The target is an HTH iclR-type domain-containing protein from Nitrososphaerota.

Target sequence: MQFQGMREIQKQAFLLFTELGEKSRTEKVLSIVKKEENSITIRINDAELTNKIIDAYLDKDNRIILYNLRTPMTVTEIVKRSKLPQSSVYRKVDALVEQGLILFSGFDRDVKNGKGNHKGAMYEKTIHSISFNLKSDTHTTEITIEKRALQKCKPLYLLVSNTC

Starting minibinder sequence: MSEKDRLTPPEFDIKFQAQAEIHVMTMRVDQAKSKEERERLKEELFRYIEEFKRKHPKVARHFGGRLERDYVEAYLAYLARHNNF

Backbone model:
């Protein structure tokens, strides 16, 4: 018998942006709204995926965490800036990373100049700006992503590259 | 999971650090320029994962199967479907 993780592999292939990618193969659920020098705006025309993103943003603590992620920082720094309980922040950041709404941004390299080997994992938000359209009986999402962040989210990068 | 299986903040720090290291090593595998280099980097990744599972078994369980060889191979294969190789 294979580990329980075999089924988890299949579930993980449907994180927000990989799920969007799979749906885009058979449905018109994604379009490029505009491309700018340093960002791209896409529209998600899918109520189920839009509702999942809305659910993440309806959580007040998630919004506080994402608001404080104006620049890449460690989870410890997020705890400090958000003034939320430490265990709650860690749990919520872990979930947001798994969903793809927070990205690993790189290691803190400021201390690599020979004064110590401190390699704290840093994180940044995936989405620069977001809007929801709840018109009629449809829910759509528009997200703007900076190209620098896009390169750090391989599933989303592949999705955007294949749509154009 | 029960309350006694919950990760503490120091244990979450261990998880986040391992997650970041695995991400970096996974990207190195995906960006390899030859099949020989890819296999070498993949074995480095698996050595890291096995050592991590030995040293921090409680934290490793909170990866939900994402540390298993079959999962890592499937994810690497997924990423490679969109490469220019």
């Amino acid at each position: 018998m294979q580990f329980q993780g075999m089924r988890e592999i299949q579930k993980q292939a449907f994180l927000l942006f990989t799920e969007l990618g799979e749906k885009s193969r058979t449905e018109k659920v994604l379009s490029i709204v505009k491309k700018e020098e340093n960002s791209i705006t896409i529209r998600i025309n899918d109520a189920e995926l839009t509702n999942k993103i809305i659910d993440a943003y309806l959580d007040k603590d998630n919004r506080i965490i994402l608001y404080n992620l104006r620049t890449p920082m460690t989870v410890t720094e997020i705890v400090k800036r958000s003034k939320l309980p430490q265990s709650s922040v860690y749990r919520k950041v872990d979930a947001l990373v798994e969903q793809g709404l927070i990205l690993f941004s790189g290691f803190d390299r400021d201390v690599k100049n020979g004064k110590g080997n401190h390699k704290g994992a840093m994180y940044e938000k995936t989405i620069h700006s977001i809007s929801f359209n709840l018109k009629s009986d449809t829910h759509t999402t528009e997200i703007t992503i900076e190209k620098r962040a896009l390169q750090k989210c391989k599933p989303l990068y592949l999705l955007v590259s294949n749509t154009c | 999971m029960s309350e006694k299986d919950r990760l503490t903040p120091p244990e979450f720090d261990i998880k986040f650090q391992a997650q970041a290291e695995i991400h970096v090593m996974t990207m190195r595998v995906d960006q390899a320029k030859s099949k020989e280099e890819r296999e070498r980097l993949k074995e480095e990744l698996f050595r890291y994962i096995e050592e991590f599972k030995r040293k921090h078994p409680k934290v490793a369980r909170h990866f939900g199967g994402r540390l298993e060889r079959d999962y890592v191979e499937a994810y690497l294969a997924y990423l490679a479907r969109h490469n220019n190789f």

All structures and binding changes described here are computational predictions, and none has been confirmed by measurement.

## Variant 1: M1Q and H82F

Mutating the starting binder with M1Q and H82F is predicted to be harmless but no real help, so the starting design remains the baseline. Position 1 has no lasting contact with the target either way. At loop position 82, phenylalanine rests against the target's L158 just as histidine does.

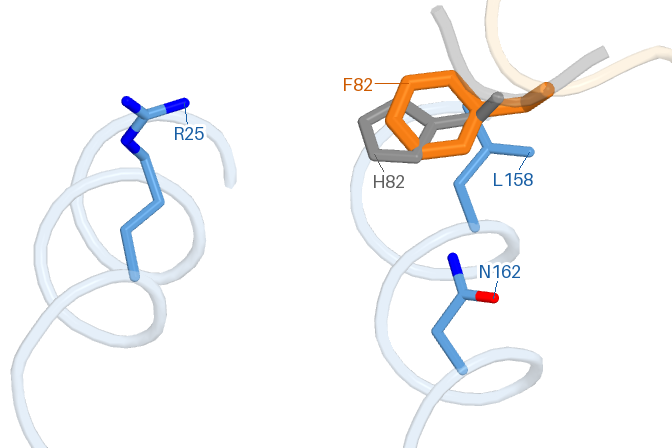
H82F, with the old side chain in gray, the new one in orange and target residues R25, L158 and N162 in blue. Each close-up shows one of several predicted models, with close polar atoms joined by dashes; the description keeps to bonds found in a majority of the models.

## Variant 2: F16E and Y78T

With F16E and Y78T, the design is predicted to bind far worse. In the baseline, F16 on helix 1 nestles among the target's V75, Y90, V93, D94 and Y123, while Y78 on helix 4 meets target T18. The variant cannot be placed reliably. Burying a charge in that largely hydrophobic pocket is a plausible cause, though Y78T may contribute.

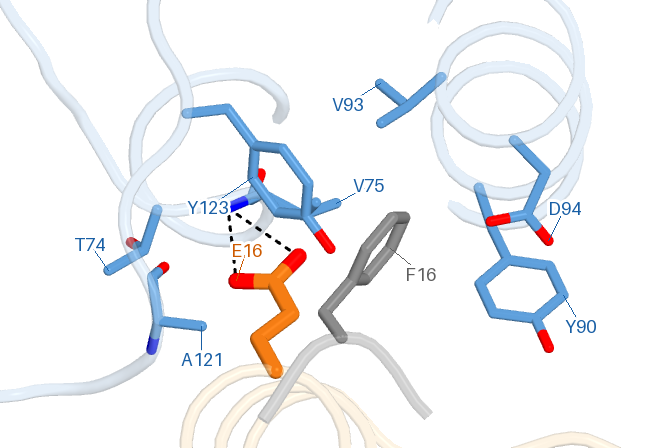
F16E with target residues V75, Y90, V93, D94 and Y123.

## Variant 3: F12I and D70V

F12I and D70V are expected to reduce affinity sharply. The binder's F12 lies against target Y90, R91 and D94, but isoleucine no longer reaches D94. V70 only grazes target I9. The binder also shifts, and its D13 loses a hydrogen bond to target Y90.

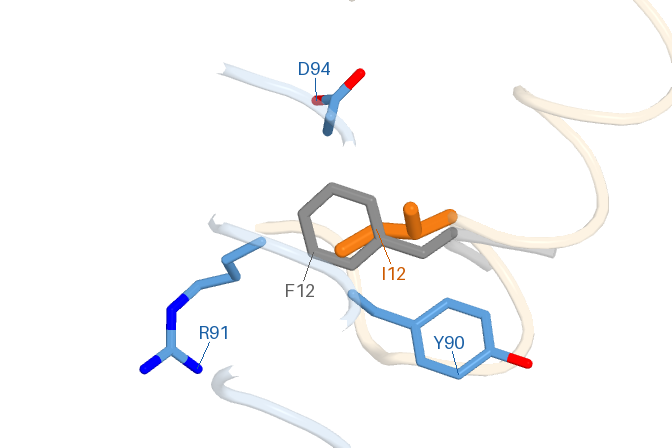
F12I beside target Y90, R91 and D94.

## Variant 4: P9S and L79Q

The pair P9S and L79Q underperforms in silico. Serine keeps proline's contacts with target Q86 and Y90, but glutamine at 79 only brushes target K154, where leucine sits snugly. A new contact between binder Y75 and target I9 apparently does not compensate.

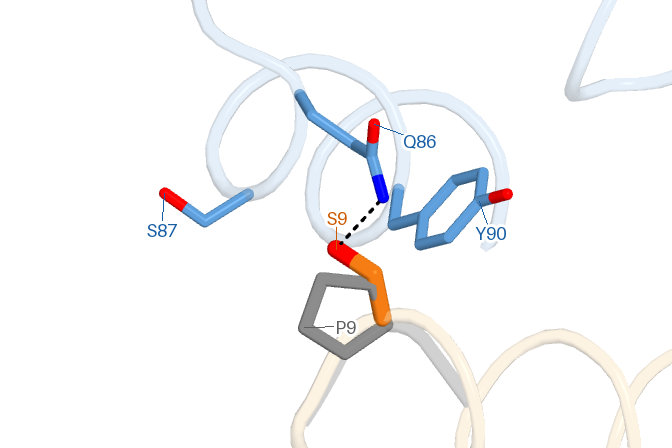
P9S near target Q86, S87 and Y90.

## Variant 5: F16Y and A20F

Combining F16Y with A20F is predicted to be very harmful. The binder's small A20 normally fits against target F104 and F107, and the variant has no dependable binding mode. Enlarging two residues on the same helix face may crowd the interface.

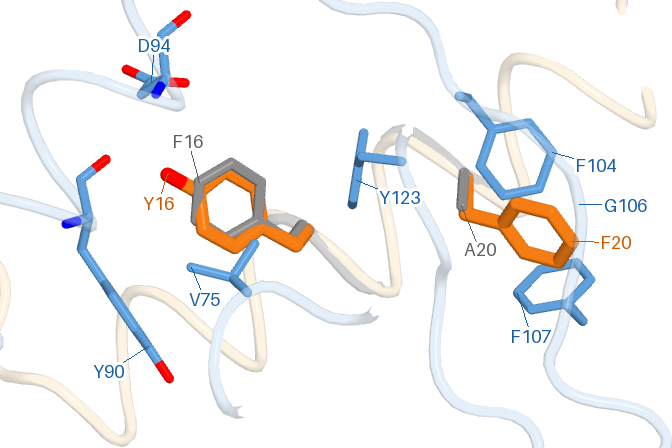
F16Y and A20F overlaid on the baseline pose, with target Y90, F104, F107 and Y123.

## Variant 6: D13E and H82F

With D13E and H82F, the modelled interface improves, and this becomes the new baseline. The longer glutamate keeps the hydrogen bond to target Y90 and also reaches target T76, while F82 stays against target L158. H82F appeared in the neutral variant 1, which hints that glutamate's reach matters, although D13E is not tested alone.

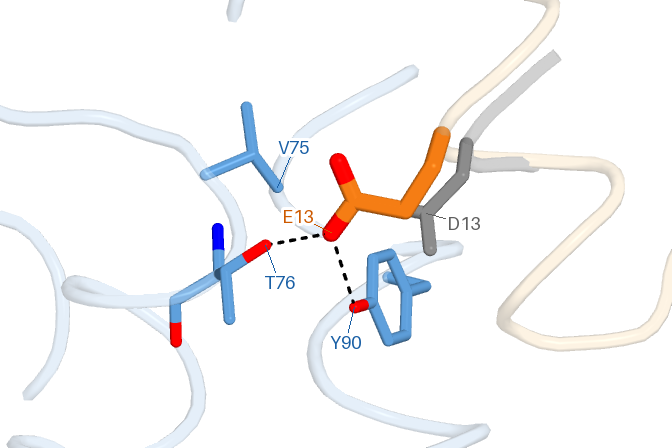
D13E with target V75, T76 and Y90.

## Variant 7: G64A, L79K, R81Q and F82L

Together, G64A, L79K, R81Q and F82L are expected to reduce affinity greatly. Q81 gives up the salt bridge that R81 makes with target E22 in this baseline. K79 loses leucine's contact with target K154, perhaps through charge repulsion. Contacts at binder positions 64 and 82 hardly change.

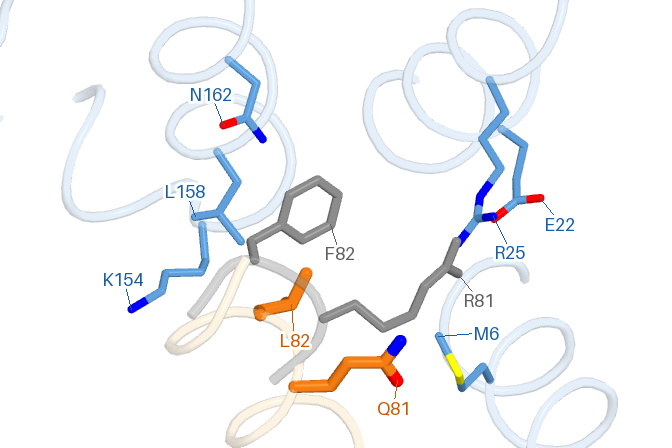
R81Q and F82L near target E22, R25, K154 and L158.

## Variant 8: E13T, E21Y, R81Y and F82L

A design carrying E13T, E21Y, R81Y and F82L is predicted to bind much worse. Threonine, probably too short, loses the hydrogen bonds to target T76 and Y90, and Y21 has less contact with target F107 than glutamate does. Y81 trades the salt bridge for contact with target F3. L82 still meets target L158, and binder F85 picks up target N162.

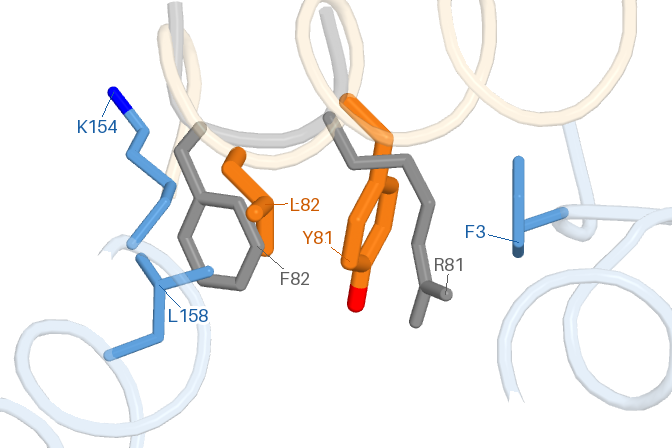
R81Y and F82L with target F3, K154 and L158, the old binder overlaid on the new pose.

## Variant 9: K15L and E21P

The modelled interface deteriorates severely with K15L and E21P, and no convincing complex emerges. Leucine cannot replace K15's salt bridges to target D94 and E98. Proline may also distort helix 1 where E21 meets target F107.

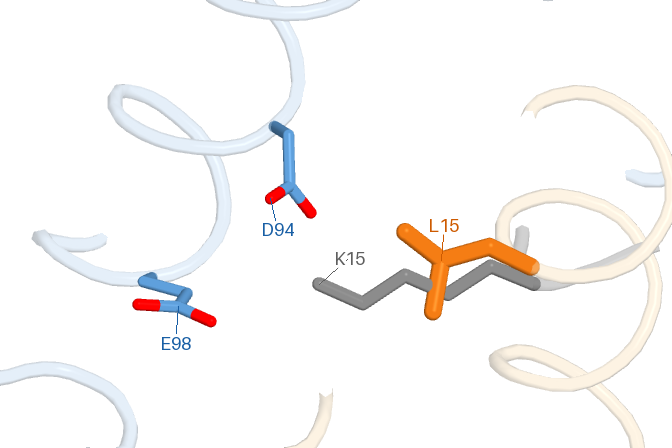
K15L overlaid on the baseline pose, beside target D94 and E98.

## Variant 10: K15R, F16W, E21A and Y78R

The combination of K15R, F16W, E21A and Y78R underperforms badly in silico. Its placement is too uncertain to reveal new contacts. Arginine preserves the charge at 15, while tryptophan may be too bulky for the pocket around binder position 16, but the mutations' effects cannot be separated.

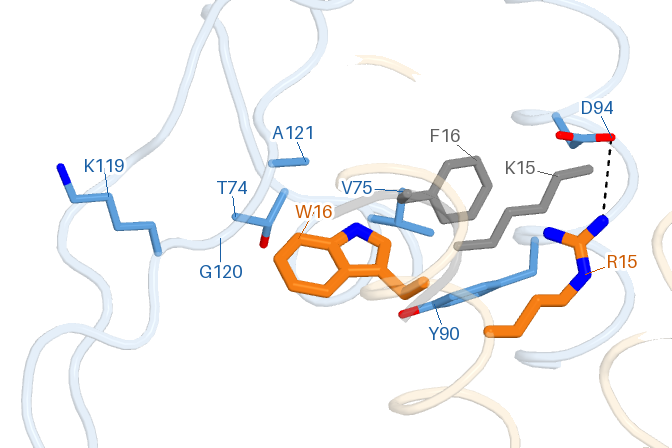
F16W and K15R with target V75, Y90 and D94.

## Variant 11: P9E, R66W, Y78F and F82Q

P9E, R66W, Y78F and F82Q are predicted to be very harmful as a set. W66 exchanges a salt bridge with target E98 for contact with target I9 and Q12, and binder F16 loses its packing against target Y90. These losses seem to outweigh E9's new hydrogen bond to the target's S87 backbone and F78's contact with target M6. Q82 remains against target L158.

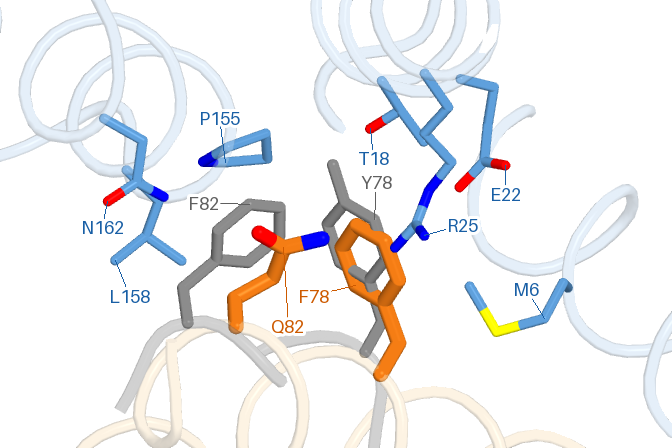
Y78F and F82Q near target M6, T18, P155 and L158.

## Variant 12: Q17S, V24A, M27F and Y78E

Introducing Q17S, V24A, M27F and Y78E is expected to reduce affinity substantially. Alanine loses most of valine's contact with target F104 and F107, F27 lets go of target K154, and S17 loses glutamine's light contacts. E78 settles against target G5 and M6. A looser fit along helix 1 may explain the result.

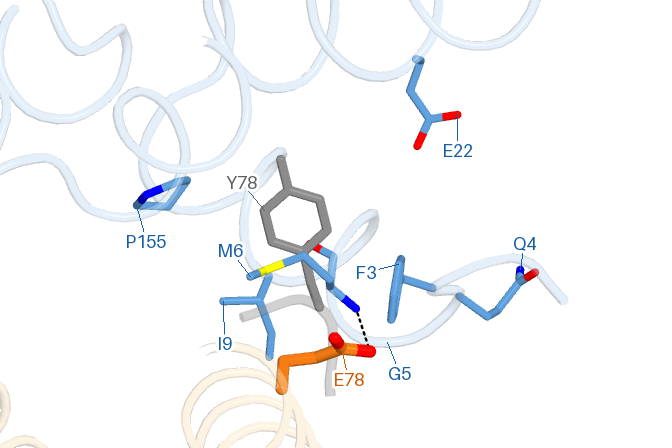
Y78E with target G5, M6, E22 and P155.

## Variant 13: P9L and F16A

After P9L and F16A, the design is predicted to bind far worse, and its position on the target is unresolved. Alanine would leave most of the F16 pocket empty, while leucine could disturb proline's fit against target Q86 and Y90.

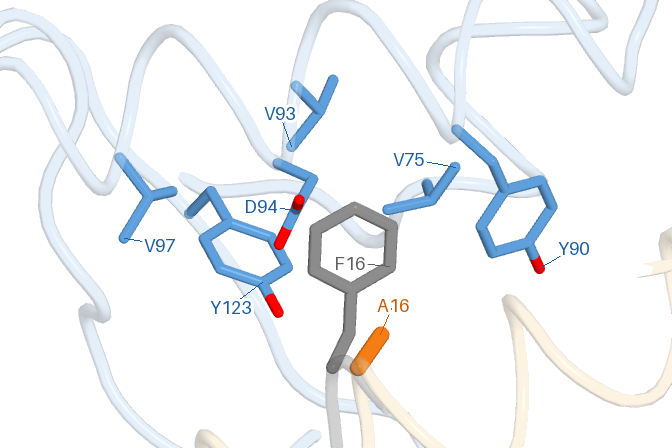
F16A among target V75, Y90, V93 and Y123.

## Variant 14: P9V, F16Q, E21S and R81H

The modelled interface deteriorates with P9V, F16Q, E21S and R81H. Q16 retains target Y90 and Y123 but loses the rest of the pocket, and binder E13 loses its hydrogen bond to target T76. S21 only skims target F107, H81 swaps the salt bridge for contact with the target's M1, and V9 adds target S87.

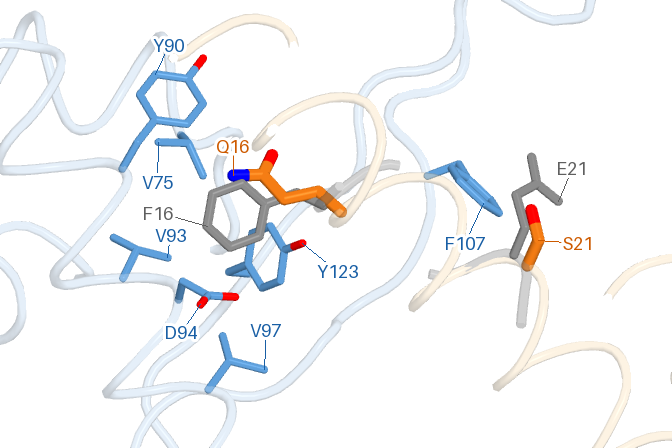
F16Q and E21S with target V75, Y90, F107 and Y123.

## Variant 15: F16Y and E68Q

Paired with E68Q, F16Y underperforms by a wide margin in silico. The contacts do not explain this: tyrosine keeps all of phenylalanine's partners and adds hydrogen bonds to the backbone of target Y90 and D94, while Q68 merely grazes the target's M1. Burying the hydroxyl may cost more than those bonds repay, but E68Q could also be responsible.

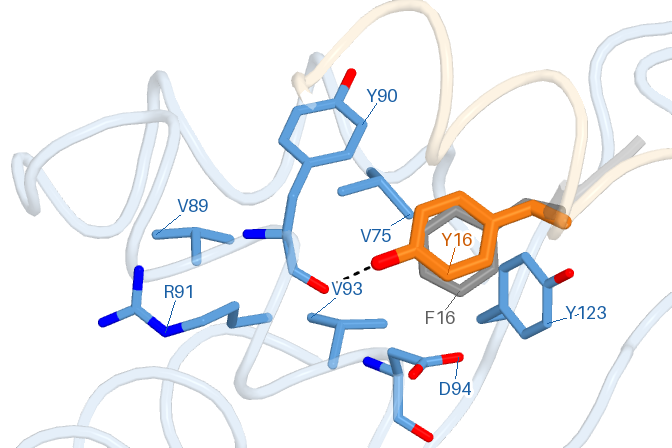
F16Y among target V75, Y90, V93, D94 and Y123.

## Variant 16: M1Q, A20G, F82N and N84P

M1Q, A20G, F82N and N84P are together expected to enhance affinity, and all carry forward into the baseline. N82 keeps the contact with target L158 and adds a hydrogen bond to target N162, while binder Y75 gains target P155. G20 touches target F104 and F107 more lightly than alanine and brushes target Y123. Binder positions 1 and 84 make no stable contact. No single mutation can take the credit.

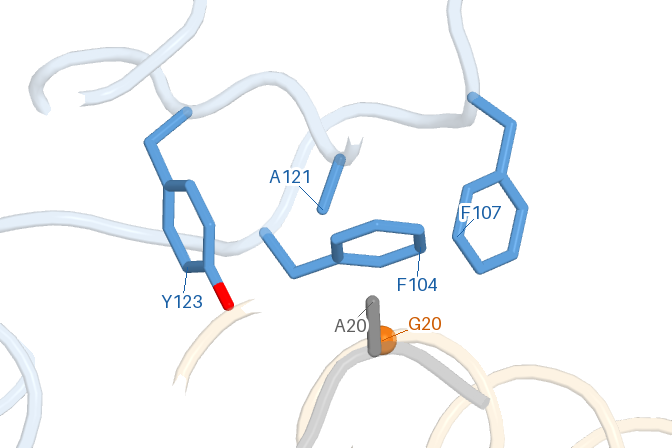
A20G beside target F104, F107, A121 and Y123.

## Variant 17: F12E, F16W, G20M and N82Q

Applying F12E, F16W, G20M and N82Q is predicted to be highly harmful, leaving no trustworthy model of the complex. Glutamate would replace an aromatic ring with a negative charge near target D94, and W16 and M20 may overfill their sites. Q82 might also alter the hydrogen bond to target N162.

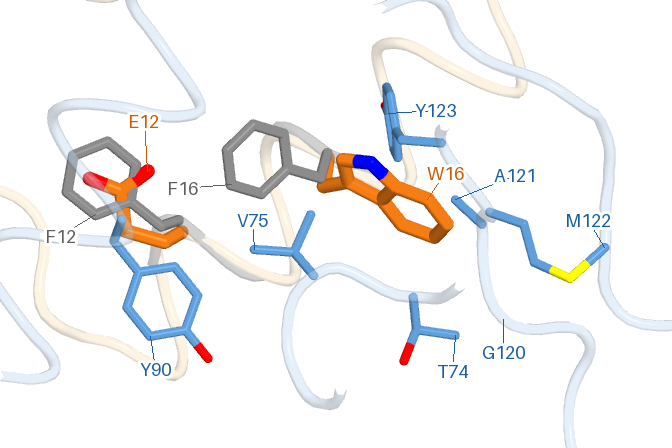
F16W and F12E overlaid on the baseline pose, with target V75, Y90 and Y123.

## The resulting design

The best design is variant 16, which is predicted to bind far better than the start. It carries M1Q, D13E, A20G, H82N and N84P.

Final sequence: QSEKDRLTPPEFEIKFQAQGEIHVMTMRVDQAKSKEERERLKEELFRYIEEFKRKHPKVARHFGGRLERDYVEAYLAYLARNNPF

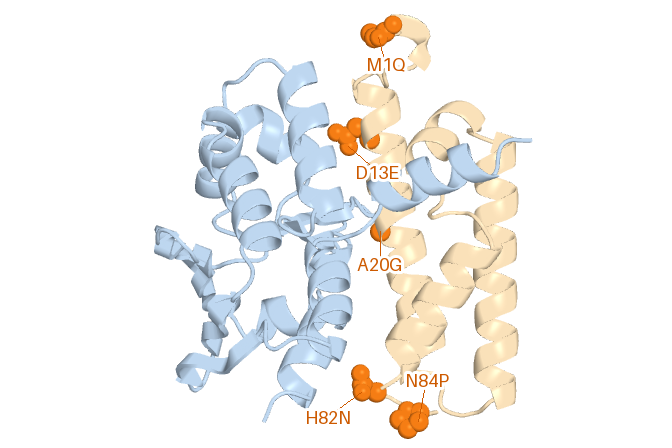
The final complex, with the target in pale blue, the binder in pale orange and side chains that differ from the start as orange spheres.

## What this target wants

The predictions favor an interface carried by binder helix 1. F16 fills the pocket formed by target V75, Y90, V93, D94 and Y123, while P9 and F12 also lie against Y90. Around this core, they favor glutamate at 13 to reach target T76 and Y90, and lysine at 15 to pair with target D94 and E98. Facing target F104 and F107, a tiny residue at 20 and valine at 24 fit well.

Farther out, the favored design keeps D30 and L79 against target K154, pairs R66 with target E98, and uses asparagine at 82 to meet both L158 and N162 on the target.

The predictions argue against replacing F12 or F16, enlarging position 20, putting proline in the middle of helix 1, or removing salt bridges. Every variant that changes F16 is predicted to bind worse, even with another aromatic ring there. Because the mutations always come in groups, these preferences remain inferences.